Swapping residues on a minibinder against Coxiella burnetii Mip

The target is the peptidyl-prolyl cis-trans isomerase Mip from Coxiella burnetii.

Target sequence: ATPLKTEQDKLSYSMGVMTGKAFRKHDIKIDPQTFSMGLSDAYLGKETQMTEAEMRQTLQQFEKQSLQKMQHKMKQTAQQNAEKSRAFLTANKNKPGVKTLANGLQYKVLQAGQGQSPTLNDEVTVNYEGRLINGTVFDSSYKRGQPATFPLKSVIKGWQEALTRMKPGAIWEIYVPPQLAYGEQGAPGVIGPNEALIFKVNLISVKKK

Starting binder: DEELKDQLLYFLMKVKVKVRDLLEEEGKTPEEVFKILKEEIKKMPIPNKESYIDQVKAIVDIVANNLNGYLLYFYLIIWVDSL

This is the structural model for those sequences.
Amino acid sequence: ATPLKTEQDKLSYSMGVMTGKAFRKHDIKIDPQTFSMGLSDAYLGKETQMTEAEMRQTLQQFEKQSLQKMQHKMKQTAQQNAEKSRAFLTANKNKPGVKTLANGLQYKVLQAGQGQSPTLNDEVTVNYEGRLINGTVFDSSYKRGQPATFPLKSVIKGWQEALTRMKPGAIWEIYVPPQLAYGEQGAPGVIGPNEALIFKVNLISVKKK
Amino acid sequence: DEELKDQLLYFLMKVKVKVRDLLEEEGKTPEEVFKILKEEIKKMPIPNKESYIDQVKAIVDIVANNLNGYLLYFYLIIWVDSL
């Protein structure tokens, strides 16, 4: 192998290594010599050895195959997460102070409130922290430094169920099954498919409509 | 968090394919495509919709210019891995 002498050599090699690692990690099967030939031809302004239409068709076929493989993996993840979520909720159901509603929402009252609970037509102002069952925090009004206000119609079903039973000043910890949260789709990059969620919700005030 | 990165990549790739199909096979303008996808995101029960809407806008713009449209898959892989 040729020694890496110039800064241009080091940059070129570094970019090649980073690209190669990404391809390997994602099981993208390429021939490095053929890949380098396409890079060199385009970089040096030479005529390519395939037409634009041929390259487009090849890349589209690869893209479709890659997307199908990703979909299969996502379905496997969704099934695994569903099992983990069910196991968590089954165990959590039996913990002291935890109550379970008919729809599967579980909750624990940390602080009772007073007054009238909101209805679905109302807006609520809350402080909250949401986390995955592994403990990862995915959302927090405390991190943003102020309470959040939501129309109850716009929040996930698990929140609708909890907040319409809470009174102002209440603090509940709620354990939301996936079907009352983000379901099989999840929230890409933030909440995986079929994840049960844990929220600590402090109902600060209600704006009646 | 590797599972979350895989999920995000899958979502962005589905958006990319849909953008291409709407532009090329249905003949829609980039503005029409963005409007369609923005409305779809608004219907999703997810947090931080503005971030996803921004990502969709970027994908529409890249694919519409045809520049790097097919290379976008490889860029998404590298970008998501860097998160």

Nothing here was measured in a lab: structures and outcomes alike are computed predictions.

The first design is P47F, at a binder loop proline that rests against target Y182. The substitution is predicted to be neutral for affinity, so the starting binder remains the current lead. The phenylalanine reaches target F150 and W159, while binder I46 loses target A187 and contacts slip elsewhere. The new aromatic packing may just offset those losses.

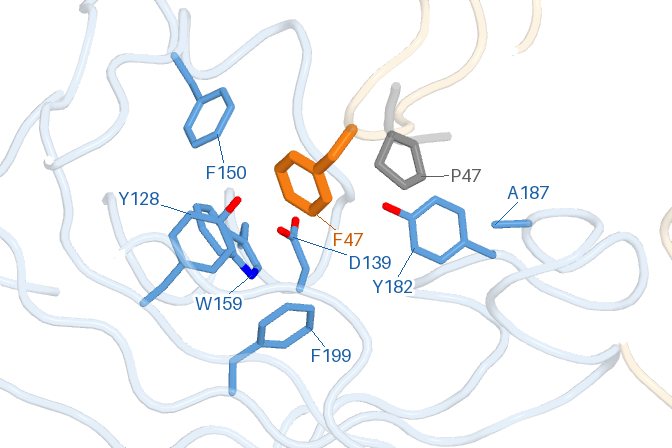
P47F, with the old side chain in gray, the new one in orange and target residues including F150, W159 and Y182 in blue. In every panel, a dashed line is a polar contact in that particular model; the discussion ignores those that don't recur across predictions.

Next is Q7T in helix 1. The glutamine touches target M74 and P188 and hydrogen bonds to the backbone of target Q185, G189 and I191. The swap does essentially nothing to modelled binding and is not kept. Threonine retains M74 and the G189 bond, and binder L4 adds a backbone bond to G189, which perhaps compensates for the shorter reach.

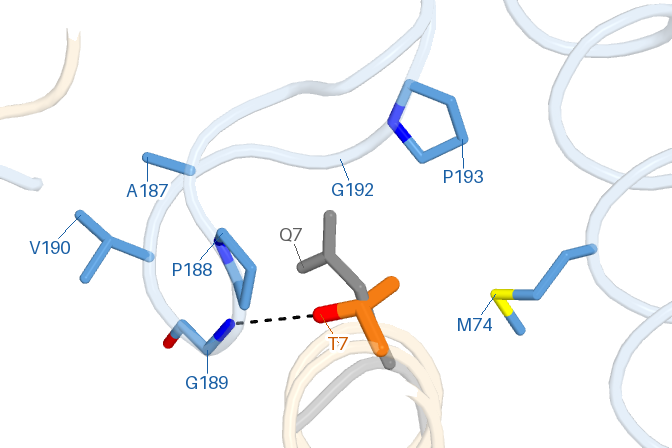
Q7T beside target M74, P188 and G189.

M44D + I46V + Y52F changes three binder sites. M44 in helix 2 grazes target Q185, loop residue I46 lies against target Y182 and A187, and Y52 in helix 3 touches target P188 and hydrogen bonds to its backbone. Following these swaps, the binder is predicted to bind more weakly, so they are dropped. D44 stays marginal, V46 hardly reaches its partners, and F52 has no stable contact. Losing the tyrosine hydroxyl and shrinking residue 46 are both plausible causes, but they cannot be separated here.

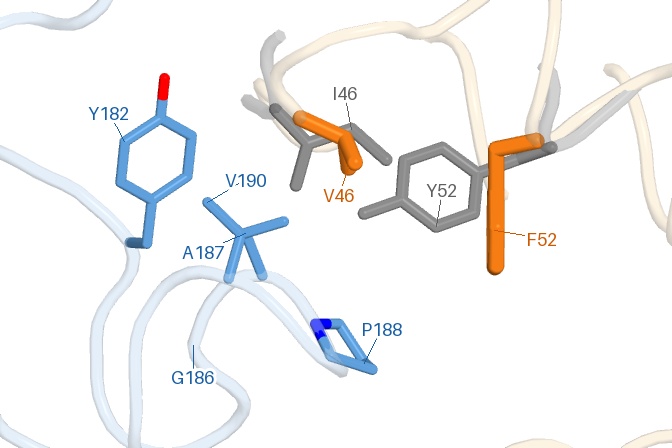
I46V + Y52F near target Y182, A187 and P188.

F11W replaces a helix 1 phenylalanine that sits against target P188. Given this swap, the model expects slightly improved binding, and the design becomes the current lead. Tryptophan meets the same proline. Aromatic faces pair well with proline rings, so the broader indole may cover it a little better.

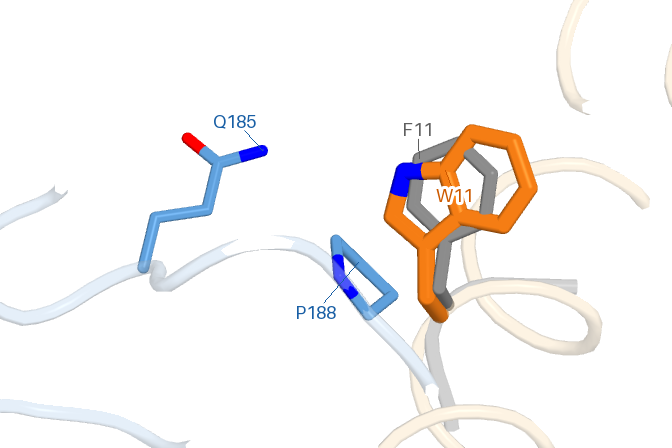
F11W with target Q185 and P188.

Q7F + V17I alters the glutamine that bonds to the target loop around P188, plus a helix 1 valine touching target E63 and L67. Against the current lead, computed binding is judged worse, and neither swap stays. I17 keeps the valine's partners. F7 spreads over target M74 and the loop as far as P193 but makes no hydrogen bonds, suggesting that a bulky ring is a poor trade beside these polar backbone groups.

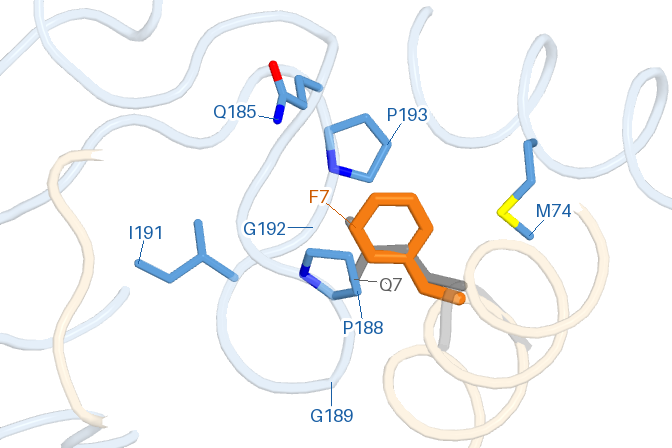
Q7F among target M74, P188, I191 and P193.

In K16M + I46W + Y70G, the outgoing residues are a helix 1 lysine salt-bridged to target E63, the loop isoleucine on target Y182, and a loop tyrosine against target R56 and L59. The combination is predicted to make the binder superior, and it takes over as the current lead. M16 still touches E63, while G70 only brushes L59. W46 covers target Y182, A187 and P188 and hydrogen bonds to the backbone of G186. An indole offers both a broad surface and an NH donor, a tempting explanation, though this design alone cannot assign credit.

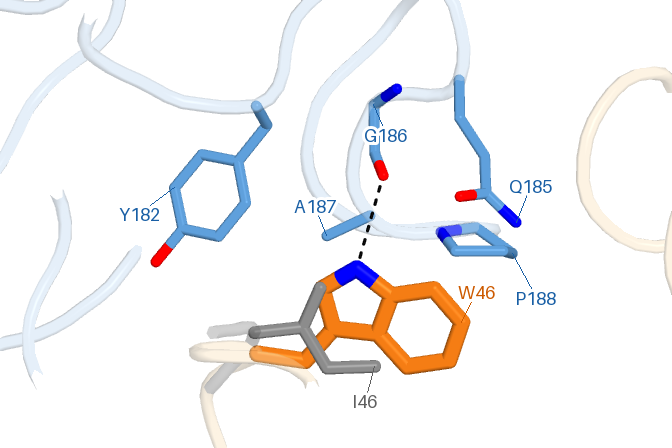
I46W alongside target Y182, G186, A187 and P188.

Y52W + I77Q + D81T replaces the tyrosine at target P188 and two helix 4 residues. Binder I77 leans on target H26, while D81 hydrogen bonds to that histidine and forms a salt bridge with target K25. These substitutions reduce predicted affinity and are discarded. W52 preserves the P188 interactions, and Q77 and T81 both bond to H26, but K25 loses its salt bridges to binder D81 and E2. The missing charge pairing could be responsible, as could binder L4 slipping off target G189 and V190.

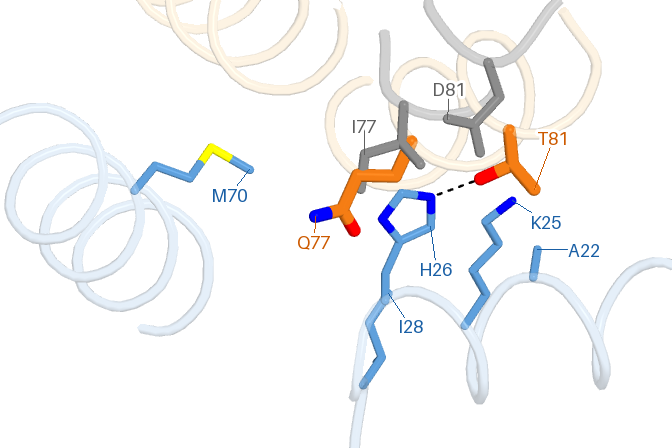
I77Q + D81T near target K25, H26 and I28.

W46I puts isoleucine back in place of the tryptophan that spans target Y182 and G186 through P188. Its modelled effect is to reduce binding, so W46 stays. Isoleucine reaches only Y182 and cannot make the backbone hydrogen bond. Because this swap stands alone, it supports a contribution from W46 itself, probably through both coverage and bonding.

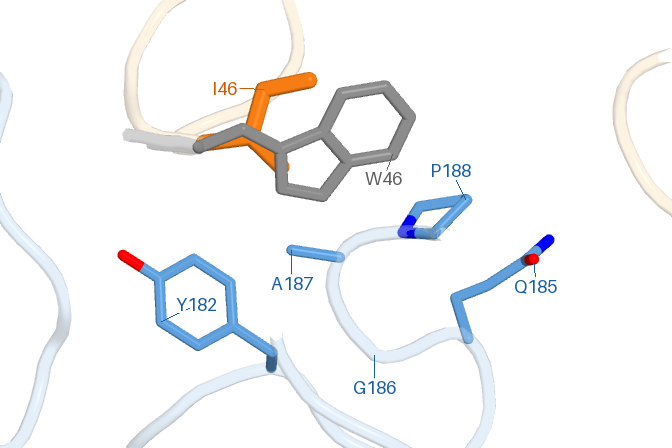
W46I beside target Y182, G186 and P188.

P45G + L67E changes two binder loop residues. P45 touches target V155, I156 and Y182 and bonds to Y182 through its backbone, while binder L67 has no lasting contact. Following these swaps, the binder is expected to bind more strongly, and this becomes the current lead. G45 keeps only the backbone bond, and E67 makes no stable contact either, so direct contacts do not explain the gain. Glycine might let the loop settle, since W46 now also reaches target Q185, but neither swap is tested alone.

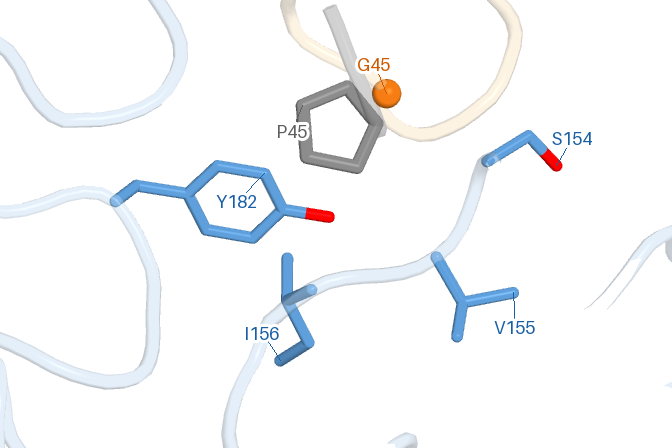
P45G with target V155, I156 and Y182.

K42E reverses the charge of a helix 2 residue with no persistent target partner. The model expects unaltered binding, and the current lead stands. Glutamate finds no partner either, so charge here probably matters little to the interface.

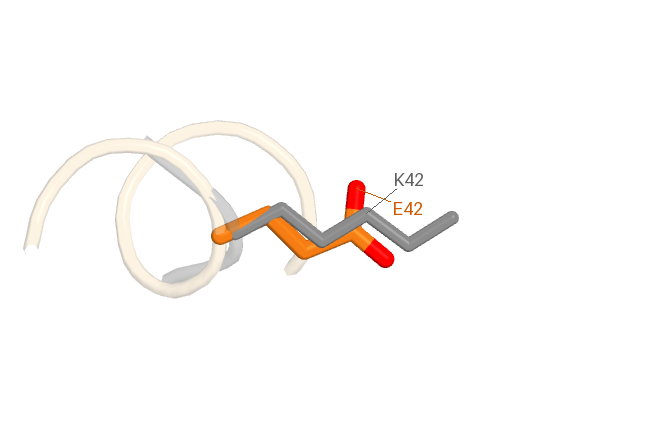
K42E, with no target residue close enough to draw.

Q7Y exchanges only the glutamine bonded to the backbone of target Q185, G189 and I191. Compared with the current lead, its predicted binding is judged worse, so Q7 is retained. Tyrosine contacts target M74, Q185, P188 and P193 and keeps the Q185 bond, but loses those to G189 and I191. This echoes the phenylalanine design and suggests that extra ring contact cannot replace the lost bonding.

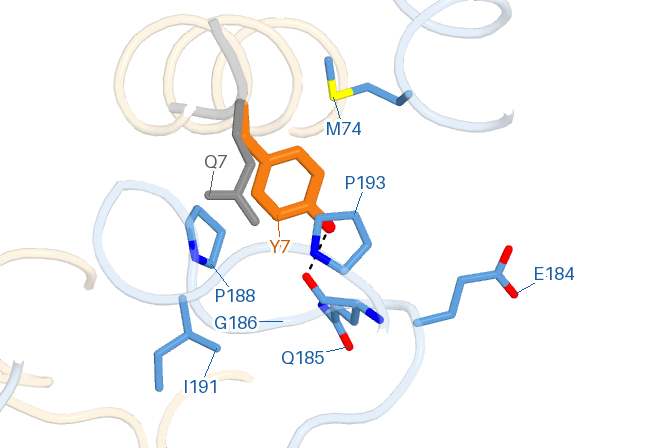
Q7Y among target M74, Q185, P188 and P193.

Q7S + I62T pairs another swap of that loop-binding glutamine with one at a helix 3 isoleucine lacking regular target contact. The prediction puts the binder on par with the current lead, which is kept. S7 holds only the bond to target G189, and T62 stays out of the interface. Serine and threonine at position 7 both preserve that bond and both aromatics lose it, so it may be the important one, although bulk alone could also explain the pattern.

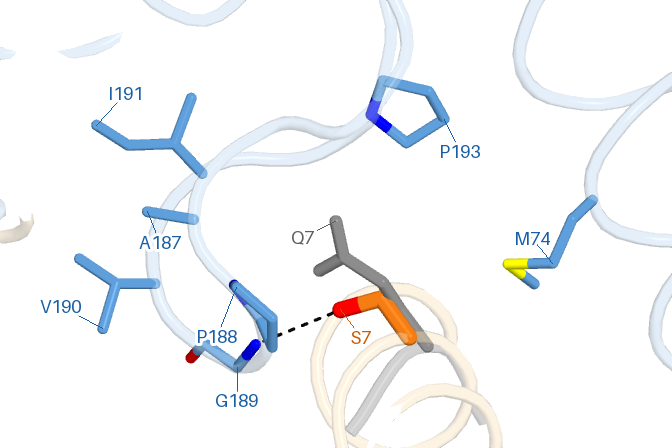
Q7S near target P188, G189 and I191.

Q7S + V17H + I62T repeats that pair and also replaces binder V17, which in the current lead just skims target L67. The set is neutral for predicted affinity and is not adopted. S7 again bonds to target G189, and H17 makes fuller contact with L67. Meanwhile binder M13 and M16 lose their hold on target E63, possibly cancelling any benefit.

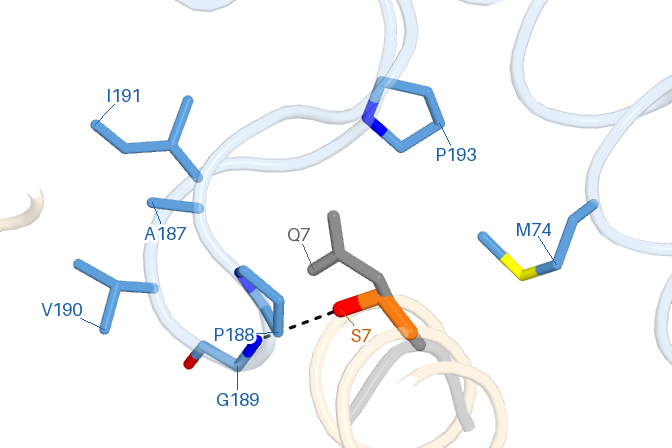
Q7S in the triple swap, with target M74, P188 and G189.

G69D + Y73Q + I77N involves a loop glycine with no settled contact and two helix 4 residues. Y73 lies across target F62, E63, S66 and M70 and hydrogen bonds to S66, while I77 touches target H26 and I28. Together the swaps do essentially nothing to computed binding and are left out. D69 only grazes E63, Q73 keeps F62, E63 and the S66 bond, and N77 bonds to H26. Binder F74 trades target I28 and F62 for T19 and A22, so this patch seems to accept more than one arrangement.

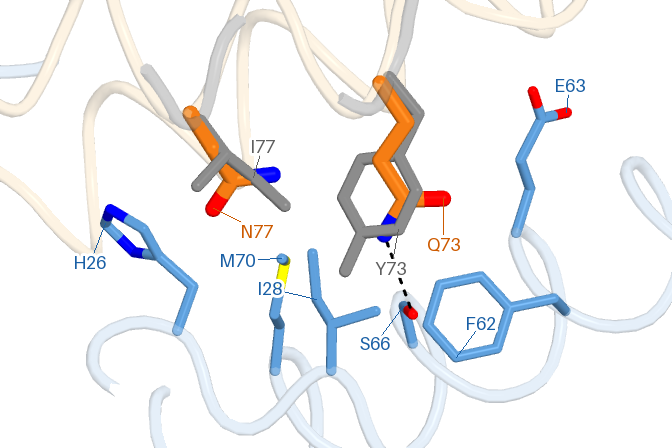
Y73Q + I77N beside target H26, F62, E63 and S66.

The best design overall carries F11W + K16M + P45G + I46W + L67E + Y70G. It is predicted to bind far better than the start, with a confidently modelled interface.

Final binder: DEELKDQLLYWLMKVMVKVRDLLEEEGKTPEEVFKILKEEIKKMGWPNKESYIDQVKAIVDIVANNENGGLLYFYLIIWVDSL

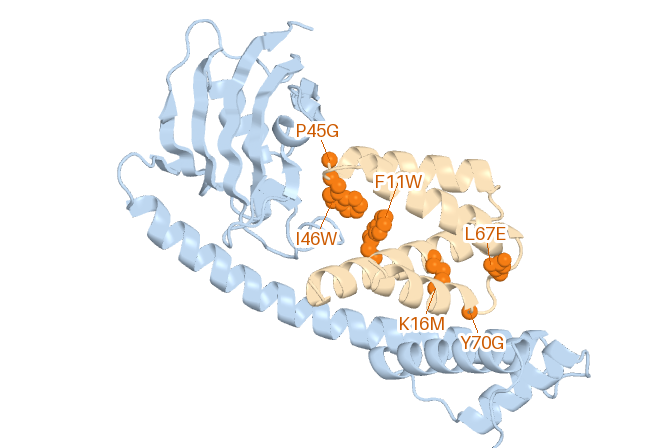
The whole final complex, with the target in pale blue, the binder in pale orange and the changed side chains as orange spheres.

The predictions favor a binder that surrounds the target loop at P188 with aromatic surfaces and hydrogen bonds to its backbone. On the binder, that means tryptophan at 46, a slight preference for tryptophan at 11, and probably a hydrogen-bonding aromatic such as tyrosine at 52. Position 7 suits a slim polar residue that can bond to target G189, whether glutamine, threonine or serine. Binder G45 and E67 are favored as a pair.

The rest of the modelled interface rests on large, mostly hydrophobic binder side chains, including Y10, M13, Y73 and F74, against the target helices, though polar residues are tolerated at 73 and 77. Binder D6, R20, E24 and D81 form salt bridges with target K73, E63, R56 and K25, respectively. The predictions argue against aromatics at binder position 7 and smaller aliphatic residues at 46. With less certainty, since those swaps came in combinations, they also argue against removing the hydroxyl at 52 without another donor, or the negative charge at 81.